# Side-chain requirements of a minibinder directed at NusG

The target was the antitermination protein NusG, a bacterial transcription factor, from the Bacteroidota/Chlorobiota group. Its binding site comprised a helical stretch (K66 to Q71, and Q74) and the loop residues D2, F4, G5, K6, F84 and P89. Every structure and binding outcome described here was predicted by computation rather than measured.

Target sequence: MDDFGKRDWLVIRTRPRWEKKVYNQIVKGNINAFLPLITTIKKWSDRKKKVEIPMFNSYIFVNVNKLERQQAIQGTLGAMNYIFYNGRPARVSEQEINSIKISLRSPEKVRIENNLVMKGDYVEITSGPFMGMNGIITEIRGNYKLTVNLYELSMSLNIVINPNEIKKIEKPDEQ

Starting 77-residue minibinder: SIFQKFRRVLMKYYNLLKNPDTREAIQKNIDMVDDLLSGKITVSQAKKIVEKELQKGGLSDAKRDMLELMQEFLDAQ

A model of the two together, with the target as the first chain:
């Protein structure tokens, strides 16, 4: 299906706790999907157990053209609807997807917030686990915080970084 | 031809997808490709038809998706 229609990263809302089941069905249908998972420790009785949970509850990302968009939602049990922005499915840029992927390298330094953040200096991370991520510096108190906005989801990633890991850049192009 | 390839892909999805509204929207795209292949309409005429249909109110998501897919295809021609 590569030749017919541009692919966009869209967001499917799933039934709660069905994210992995939805992901497995979508990839079985040869649709490109991304389910960011973080490892956490769950206390069970008197034990601790490592579990993988979705970084974004009830959300899964799919890279789809118009035909695959229909297939992903109609052919998948537990896929409820696309998340919408201004009357159309919300889009996530390739850069935003890449930033999410990079953030999983050290998820304990990442906070997700349900709001956009005001702009400041633009920087690029030049070393360490978040190398290659771009964003806006929003806080400087011993550690810098880089903010990456997921604009159409009205969410942000706030990432703790060291001052020696960044360089100032010109404002990056939007996607 | 690229029109014949597009038709084969549309038919694949027509057979795959079960929602009646989606199937109807795909069928309209197949019919337009057939009219283009037979010479009943030109690419320019097809573009105008798609633009008019997109301006109508009350389009389902499936109908809008299929019209936009056809528009993208025609714009690349």
């Amino acid at each position: 299906m590569d030749d017919f229609g541009k692919r966009d990263w869209l967001v499917i809302r799933t039934r709660p706790r069905w994210e992995k089941k939805v992901y497995n069905q979508i990839v079985k249908g040869n649709i490109n999907a991304f389910l960011p998972l973080i490892t956490t420790i769950k206390k069970w009785s008197d034990r601790k157990k490592k579990v993988e949970i979705p970084m974004f509850n009830s959300y899964i990302f799919v890279n789809v053209n118009k035909l695959e968009r229909q297939q992903a939602i109609q052919g998948t049990l537990g896929a409820m609807n696309y998340i919408f922005y201004n009357g159309r499915p919300a889009r996530v840029s390739e850069q935003e997807i890449n930033s999410i992927k990079i953030s999983l390298r050290s998820p304990e330094k990442v906070r997700i917030e349900n709001n956009l953040v005001m702009k400041g200096d633009y920087v690029e991370i030049t070393s360490g686990p978040f190398m290659g991520m771009n964003g806006i510096i929003t806080e400087i108190r011993g550690n810098y915080k880089l903010t990456v906005n997921l604009y159409e989801l009205s969410m942000s990633l706030n990432i703790v970084i060291n001052p020696n890991e960044i360089k100032k850049i010109e404002k990056p192009d939007e996607q | 031809s690229i029109f014949q390839k597009f038709r084969r892909v549309l038919m694949k999805y027509y057979n795959l997808l079960k929602n009646p509204d989606t199937r109807e929207a795909i069928q309209k795209n197949i019919d337009m490709v057939d009219d283009l292949l037979s010479g009943k309409i030109t690419v320019s005429q097809a573009k105008k038809i798609v633009e008019k249909e997109l301006q109508k109110g009350g389009l389902s998501d499936a109908k809008r998706d299929m019209l936009e897919l056809m528009q993208e295809f025609l714009d690349a021609q």

The binder approached mainly through helices 1 and 4. Each trial mutated the current lead, meaning the best design up to that point, which initially was the starting sequence.

## Helix 4 and its neighbours

Trial 1 combined L10V and Y13S in helix 1 with D65W and E72D in helix 4, and the resulting binder was predicted to engage the target far less tightly than the current lead. No reliable pose emerged. Binder L10 had only grazed target L67, but Y13 had packed against target L67 and Q71, hydrogen bonding to the latter. Binder D65 had paired with target R69 and hydrogen bonded to Q70, while binder E72 had bridged to target K66 and bonded to the K6 backbone. Losing a ring, removing a charge or shortening an acid could each have contributed.

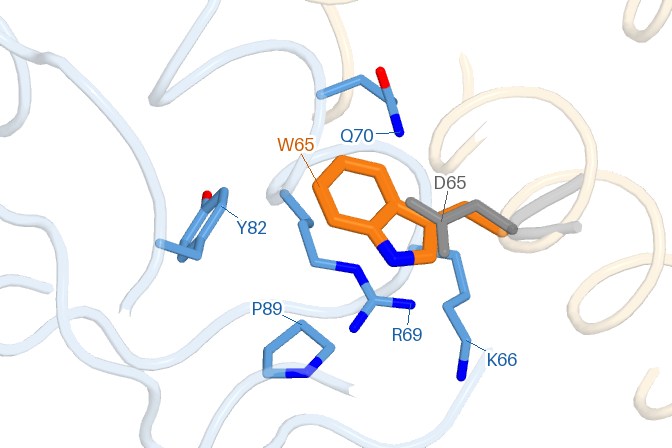
D65W laid onto the earlier pose near target K66, R69 and Q70, with the old side chain gray, the new one orange and target residues blue. The close-ups each come from a single predicted structure, whose polar contacts are dashed; the description keeps to bonds found in a majority of the models.

Trial 2 introduced D61N, M66T, L69F and E72R, all in helix 4: predicted binding deteriorated sharply, leaving no dependable pose. Binder D61 had been peripheral, whereas M66 and L69 had both rested on target K66 and L67. Arginine at 72 would set a positive charge against target K66, a plausible but unisolated cause.

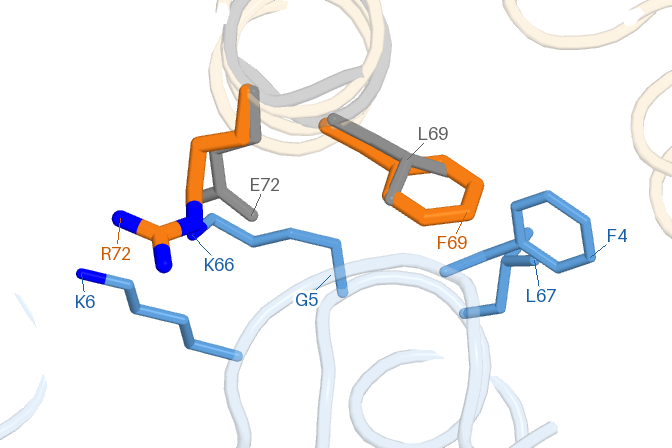
L69F and E72R laid onto the earlier pose beside target F4, K6, K66 and L67.

In trial 3, the D61V form was predicted to perform far worse than the current lead and could not be placed with confidence. The binder's aspartate had only brushed target Q70 and F84, so contacts did little to explain this. Valine, nonpolar and branched close to the backbone, may have suited this helical position poorly.

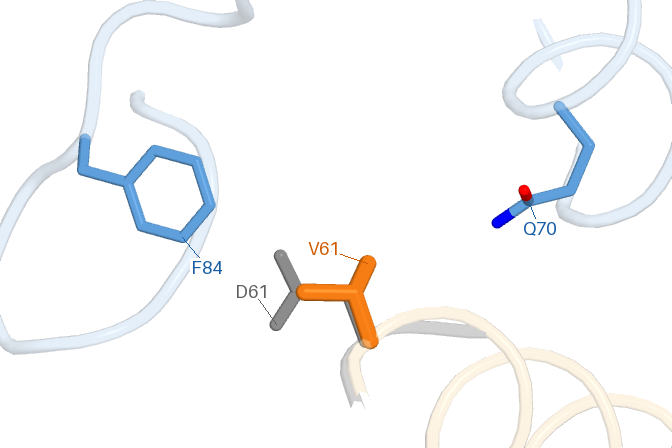
D61V laid onto the earlier pose near target Q70 and F84.

## Helix 1, the following loop and helix 2

Trial 4 tested L17M, and next to the current lead this variant was predicted to bind far better, so it was carried forward. Methionine, in the loop after helix 1, packed against target Q70 and Q71 just as leucine had, and binder Y13 gained contact with target E68. These modest differences did not account for so large a gain.

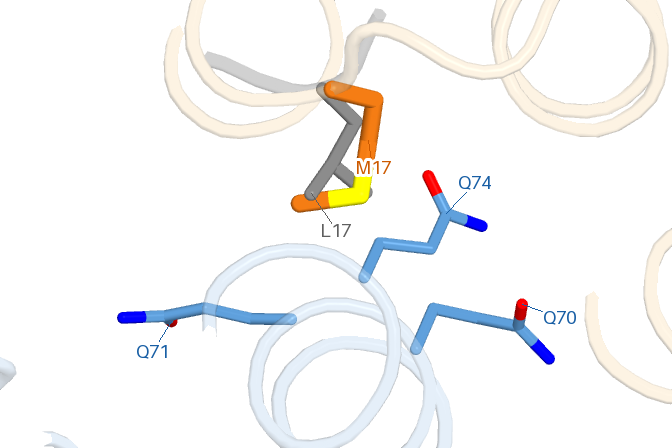
L17M beside target Q70, Q71 and Q74.

The binder bearing I2V, F6L, K18Y and L69S in trial 5 was predicted to engage far less tightly than the current lead, without a credible pose. Binder I2 and F6 had packed against target F4, and binder L69 against target K66 and L67; K18 had no steady partner. Shrinking several hydrophobic side chains together probably weakened the packing, although none could be singled out.

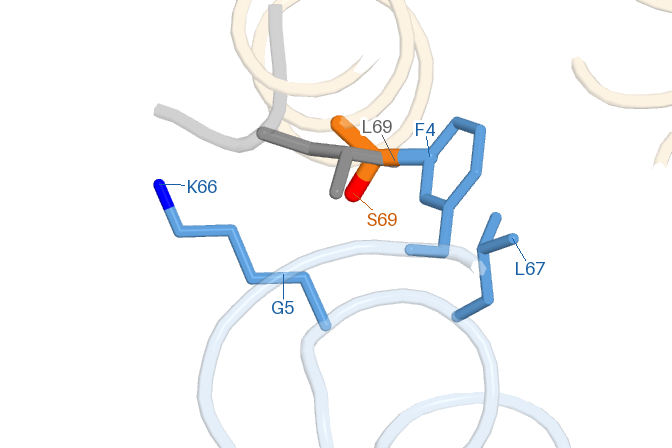
L69S with target F4, G5, K66 and L67.

Trial 6 made D35K in helix 2: predicted binding held roughly steady, and the lead was unchanged. Neither side chain had a lasting target contact, which probably explained why the charge could be reversed. Elsewhere, binder E72 regained its hydrogen bond to the backbone of target K6.

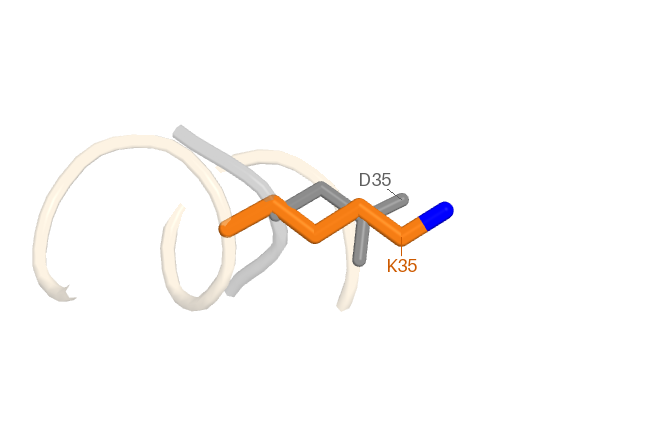
D35K, with no target residue close enough to be drawn.

## The surroundings of target K66 and D2

In trial 7, the L69I form was predicted to perform worse than the current lead. Isoleucine retained leucine's packing against target K66 and L67 and also reached target F4 and N65. Touching more residues therefore brought no benefit, perhaps because its early branching fitted helix 4 less comfortably.

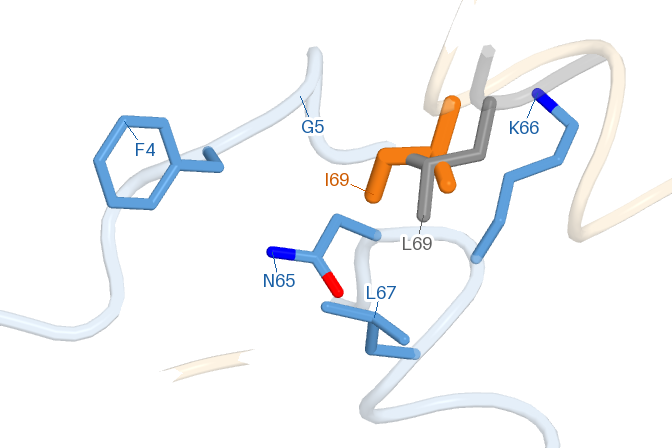
L69I among target F4, N65, K66 and L67.

Next to the current lead, the R64I variant of trial 8 was expected to bind about equally well and was not adopted. This helix 4 position had no steady target contact with either side chain. Binder E68 ceased to pack against target K66, at no evident cost.

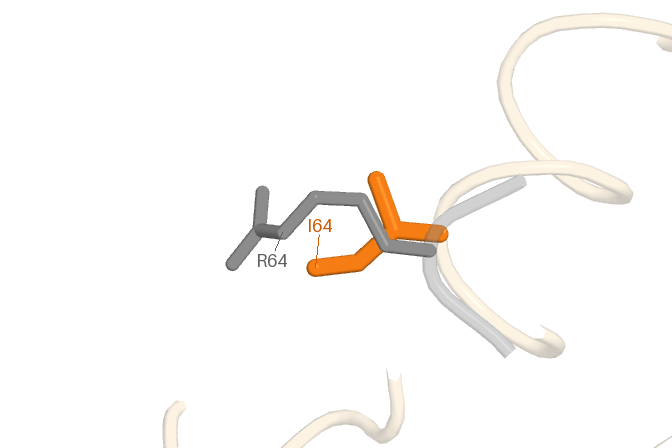
R64I, with no target residue near enough to be shown.

With E68I in trial 9, the binder was predicted to engage far less tightly than the current lead, and no trustworthy pose remained. The binder's glutamate had both lain against target K66 and formed a salt bridge with it. Isoleucine offered nonpolar surface but no charge, suggesting that the ion pair mattered more than the packing.

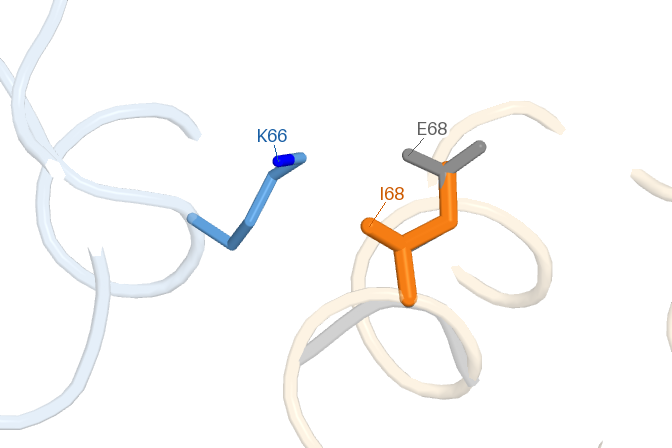
E68I laid onto the earlier pose beside target K66.

Trial 10 introduced K12L in helix 1: computed binding fell far below that of the current lead, again without a reliable pose. Binder K12 had formed a salt bridge with target D2. Leucine could not replace it, and may have left that acid without adequate charge compensation.

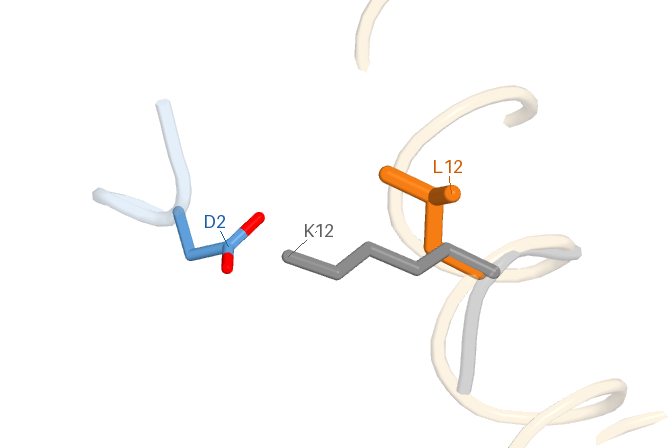
K12L laid onto the earlier pose near target D2.

## The edges of the site, from target Q74 to F84

In trial 11, the T22V form was predicted to perform on a par with the current lead and was not retained. The threonine, in helix 2, had packed against target Q70 and Q74 and hydrogen bonded to Q74. Valine, similar in shape but lacking the hydroxyl, kept only the Q70 contact, and binder N19 also lost touch with Q74. The backbones of binder L16 and K18 now bonded to that glutamine, possibly compensating.

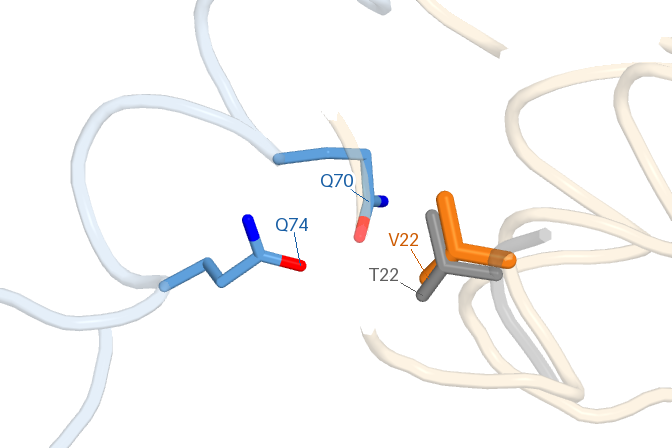
T22V beside target Q70 and Q74.

Trial 12 combined D35K, D61Q, R64I and A76E, and this variant was predicted to bind better than the current lead, which it replaced. Binder Q61 packed against target F84, which aspartate had scarcely reached; glutamine supplied extra length while remaining polar. The other mutated positions made no steady target contact, and binder Y13 lost its contact with target E68. Because D35K and R64I had each been neutral alone, D61Q was an attractive explanation, but A76E or a combined effect could not be excluded.

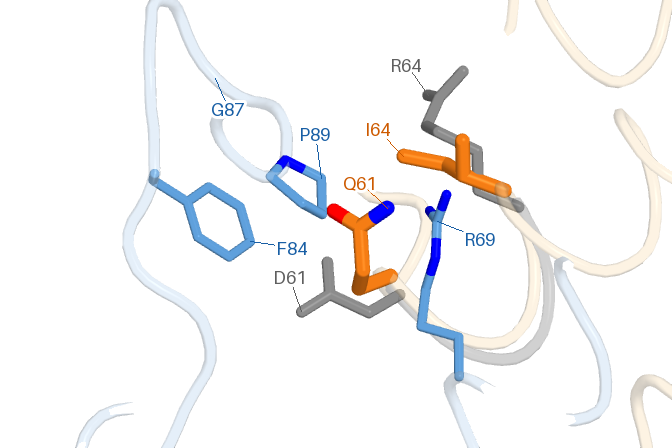
D61Q and R64I with target R69, F84 and P89.

The binder bearing A62K in trial 13 was predicted to engage far less tightly than the current lead and had no convincing pose. The alanine, in helix 4, had made only glancing contact with target Q70. A long, charged lysine may have found too little room there.

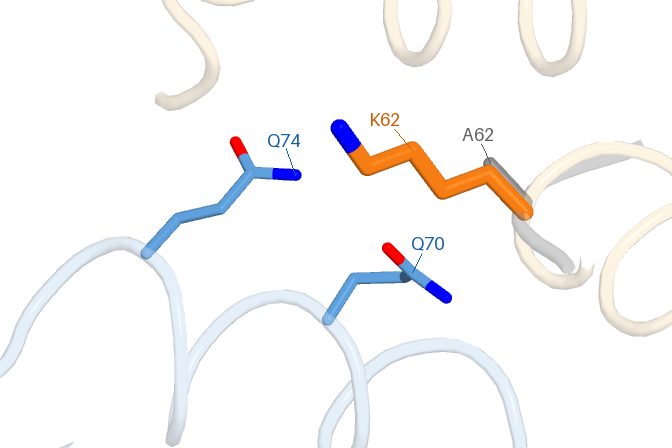
A62K laid onto the earlier pose near target Q70 and Q74.

## The contacts with target K66, F4 and Q71

Trial 14 made E72A: predicted binding deteriorated greatly, and the complex could not be modelled with confidence. Alanine removed the binder glutamate's salt bridge to target K66. Together with E68I, this suggested that the lysine needed both acids, and it agreed with the poor results of the combinations containing E72D or E72R.

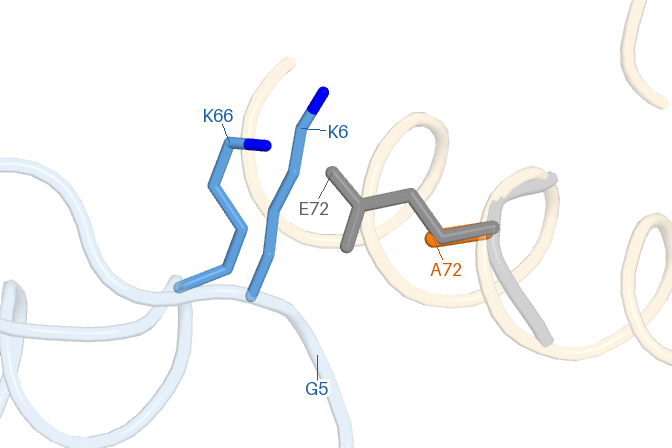
E72A laid onto the earlier pose near target G5, K6 and K66.

In trial 15, the form carrying K5V, V9E, N19Q and L69F was predicted to perform far worse than the current lead, with no dependable pose. Binder K5 had packed against target F4, V9 against target D2 and F4, and L69 against target K66 and L67, while N19 had skimmed target Q74. Glutamate at 9 would place a negative charge beside an acid and an aromatic ring, a likely but unproven liability. L69F was again not tested alone.

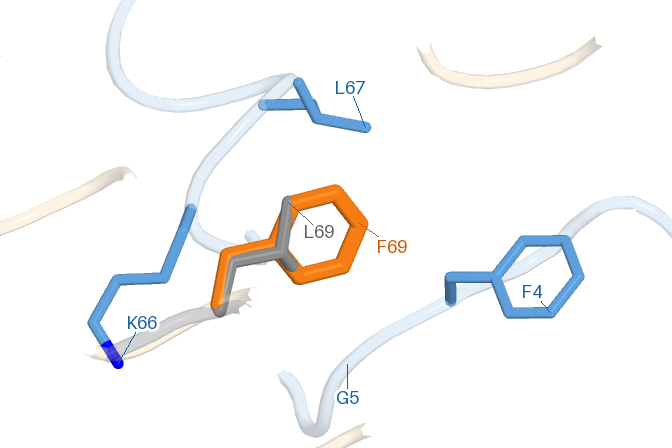
L69F laid onto the earlier pose among target F4, K66 and L67.

Trial 16 restored the original leucine through M17L, and the variant was predicted to bind better than the current lead, so it was adopted. Both side chains packed against target Q70 and Q71. Binder L16 gained contact with target Q71 and binder E72 recovered its bond to the target K6 backbone, while T22 stopped packing against target Q74. The reversal of trial 4 suggested that the preference depended on the intervening mutations, though the contacts did not establish why.

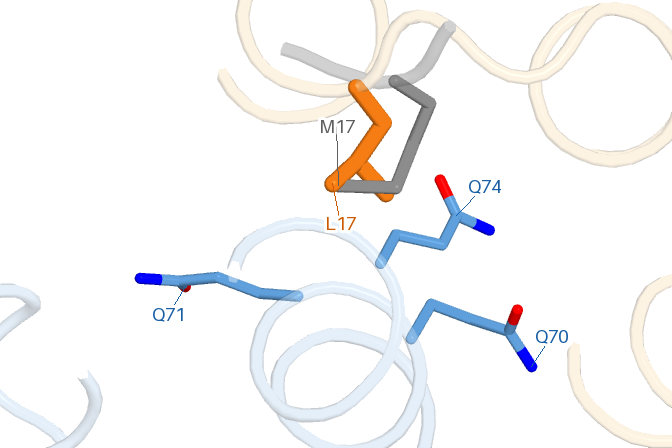
M17L beside target Q70, Q71 and Q74.

The binder bearing L69Y in trial 17 was predicted to engage about as tightly as the current lead, which was kept. Tyrosine preserved the packing against target K66 and L67 and extended to target F4. A ring could apparently be accommodated, so bulk alone was unlikely to explain the results with L69F or L69I.

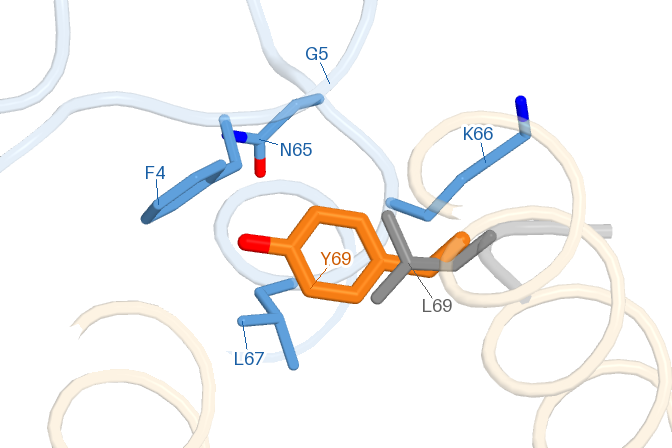
L69Y among target F4, N65, K66 and L67.

## What the site favoured

The best design overall came from trial 16 and differed from the start by D35K, D61Q, R64I and A76E. It was predicted to bind far better than the starting design, with a confidently modelled interface.

Final sequence: SIFQKFRRVLMKYYNLLKNPDTREAIQKNIDMVDKLLSGKITVSQAKKIVEKELQKGGLSQAKIDMLELMQEFLDEQ

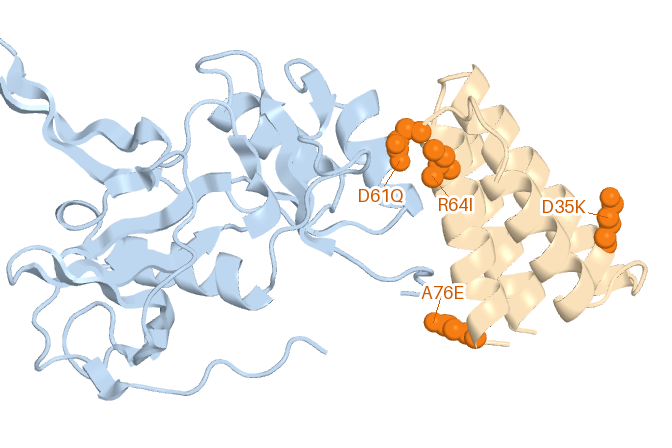
The final complex, with the target pale blue, the binder pale orange and side chains that differ from the start as orange spheres.

The predictions favoured a binder that matched the target's charges: glutamates at binder positions 68 and 72 for target K66, and lysine at 12, which had paired with target D2, although binder K5 made that salt bridge in the final model. Binder D65, paired with target R69, was retained but never tested alone. Binder I2, F6, V9 and F73 supplied hydrophobic surface around target F4, while Y13, M66 and L69 covered target L67. Position 69 accepted leucine or tyrosine, and position 17 leucine or methionine against target Q70 and Q71, depending on context.

At the margins, the predictions favoured a small residue at 62 and a polar one at 61, possibly glutamine for its reach to target F84, while positions 22, 35 and 64 tolerated substitution. They argued against removing the charges at 12, 68 or 72, placing lysine at 62, or introducing valine at 61 or isoleucine at 69.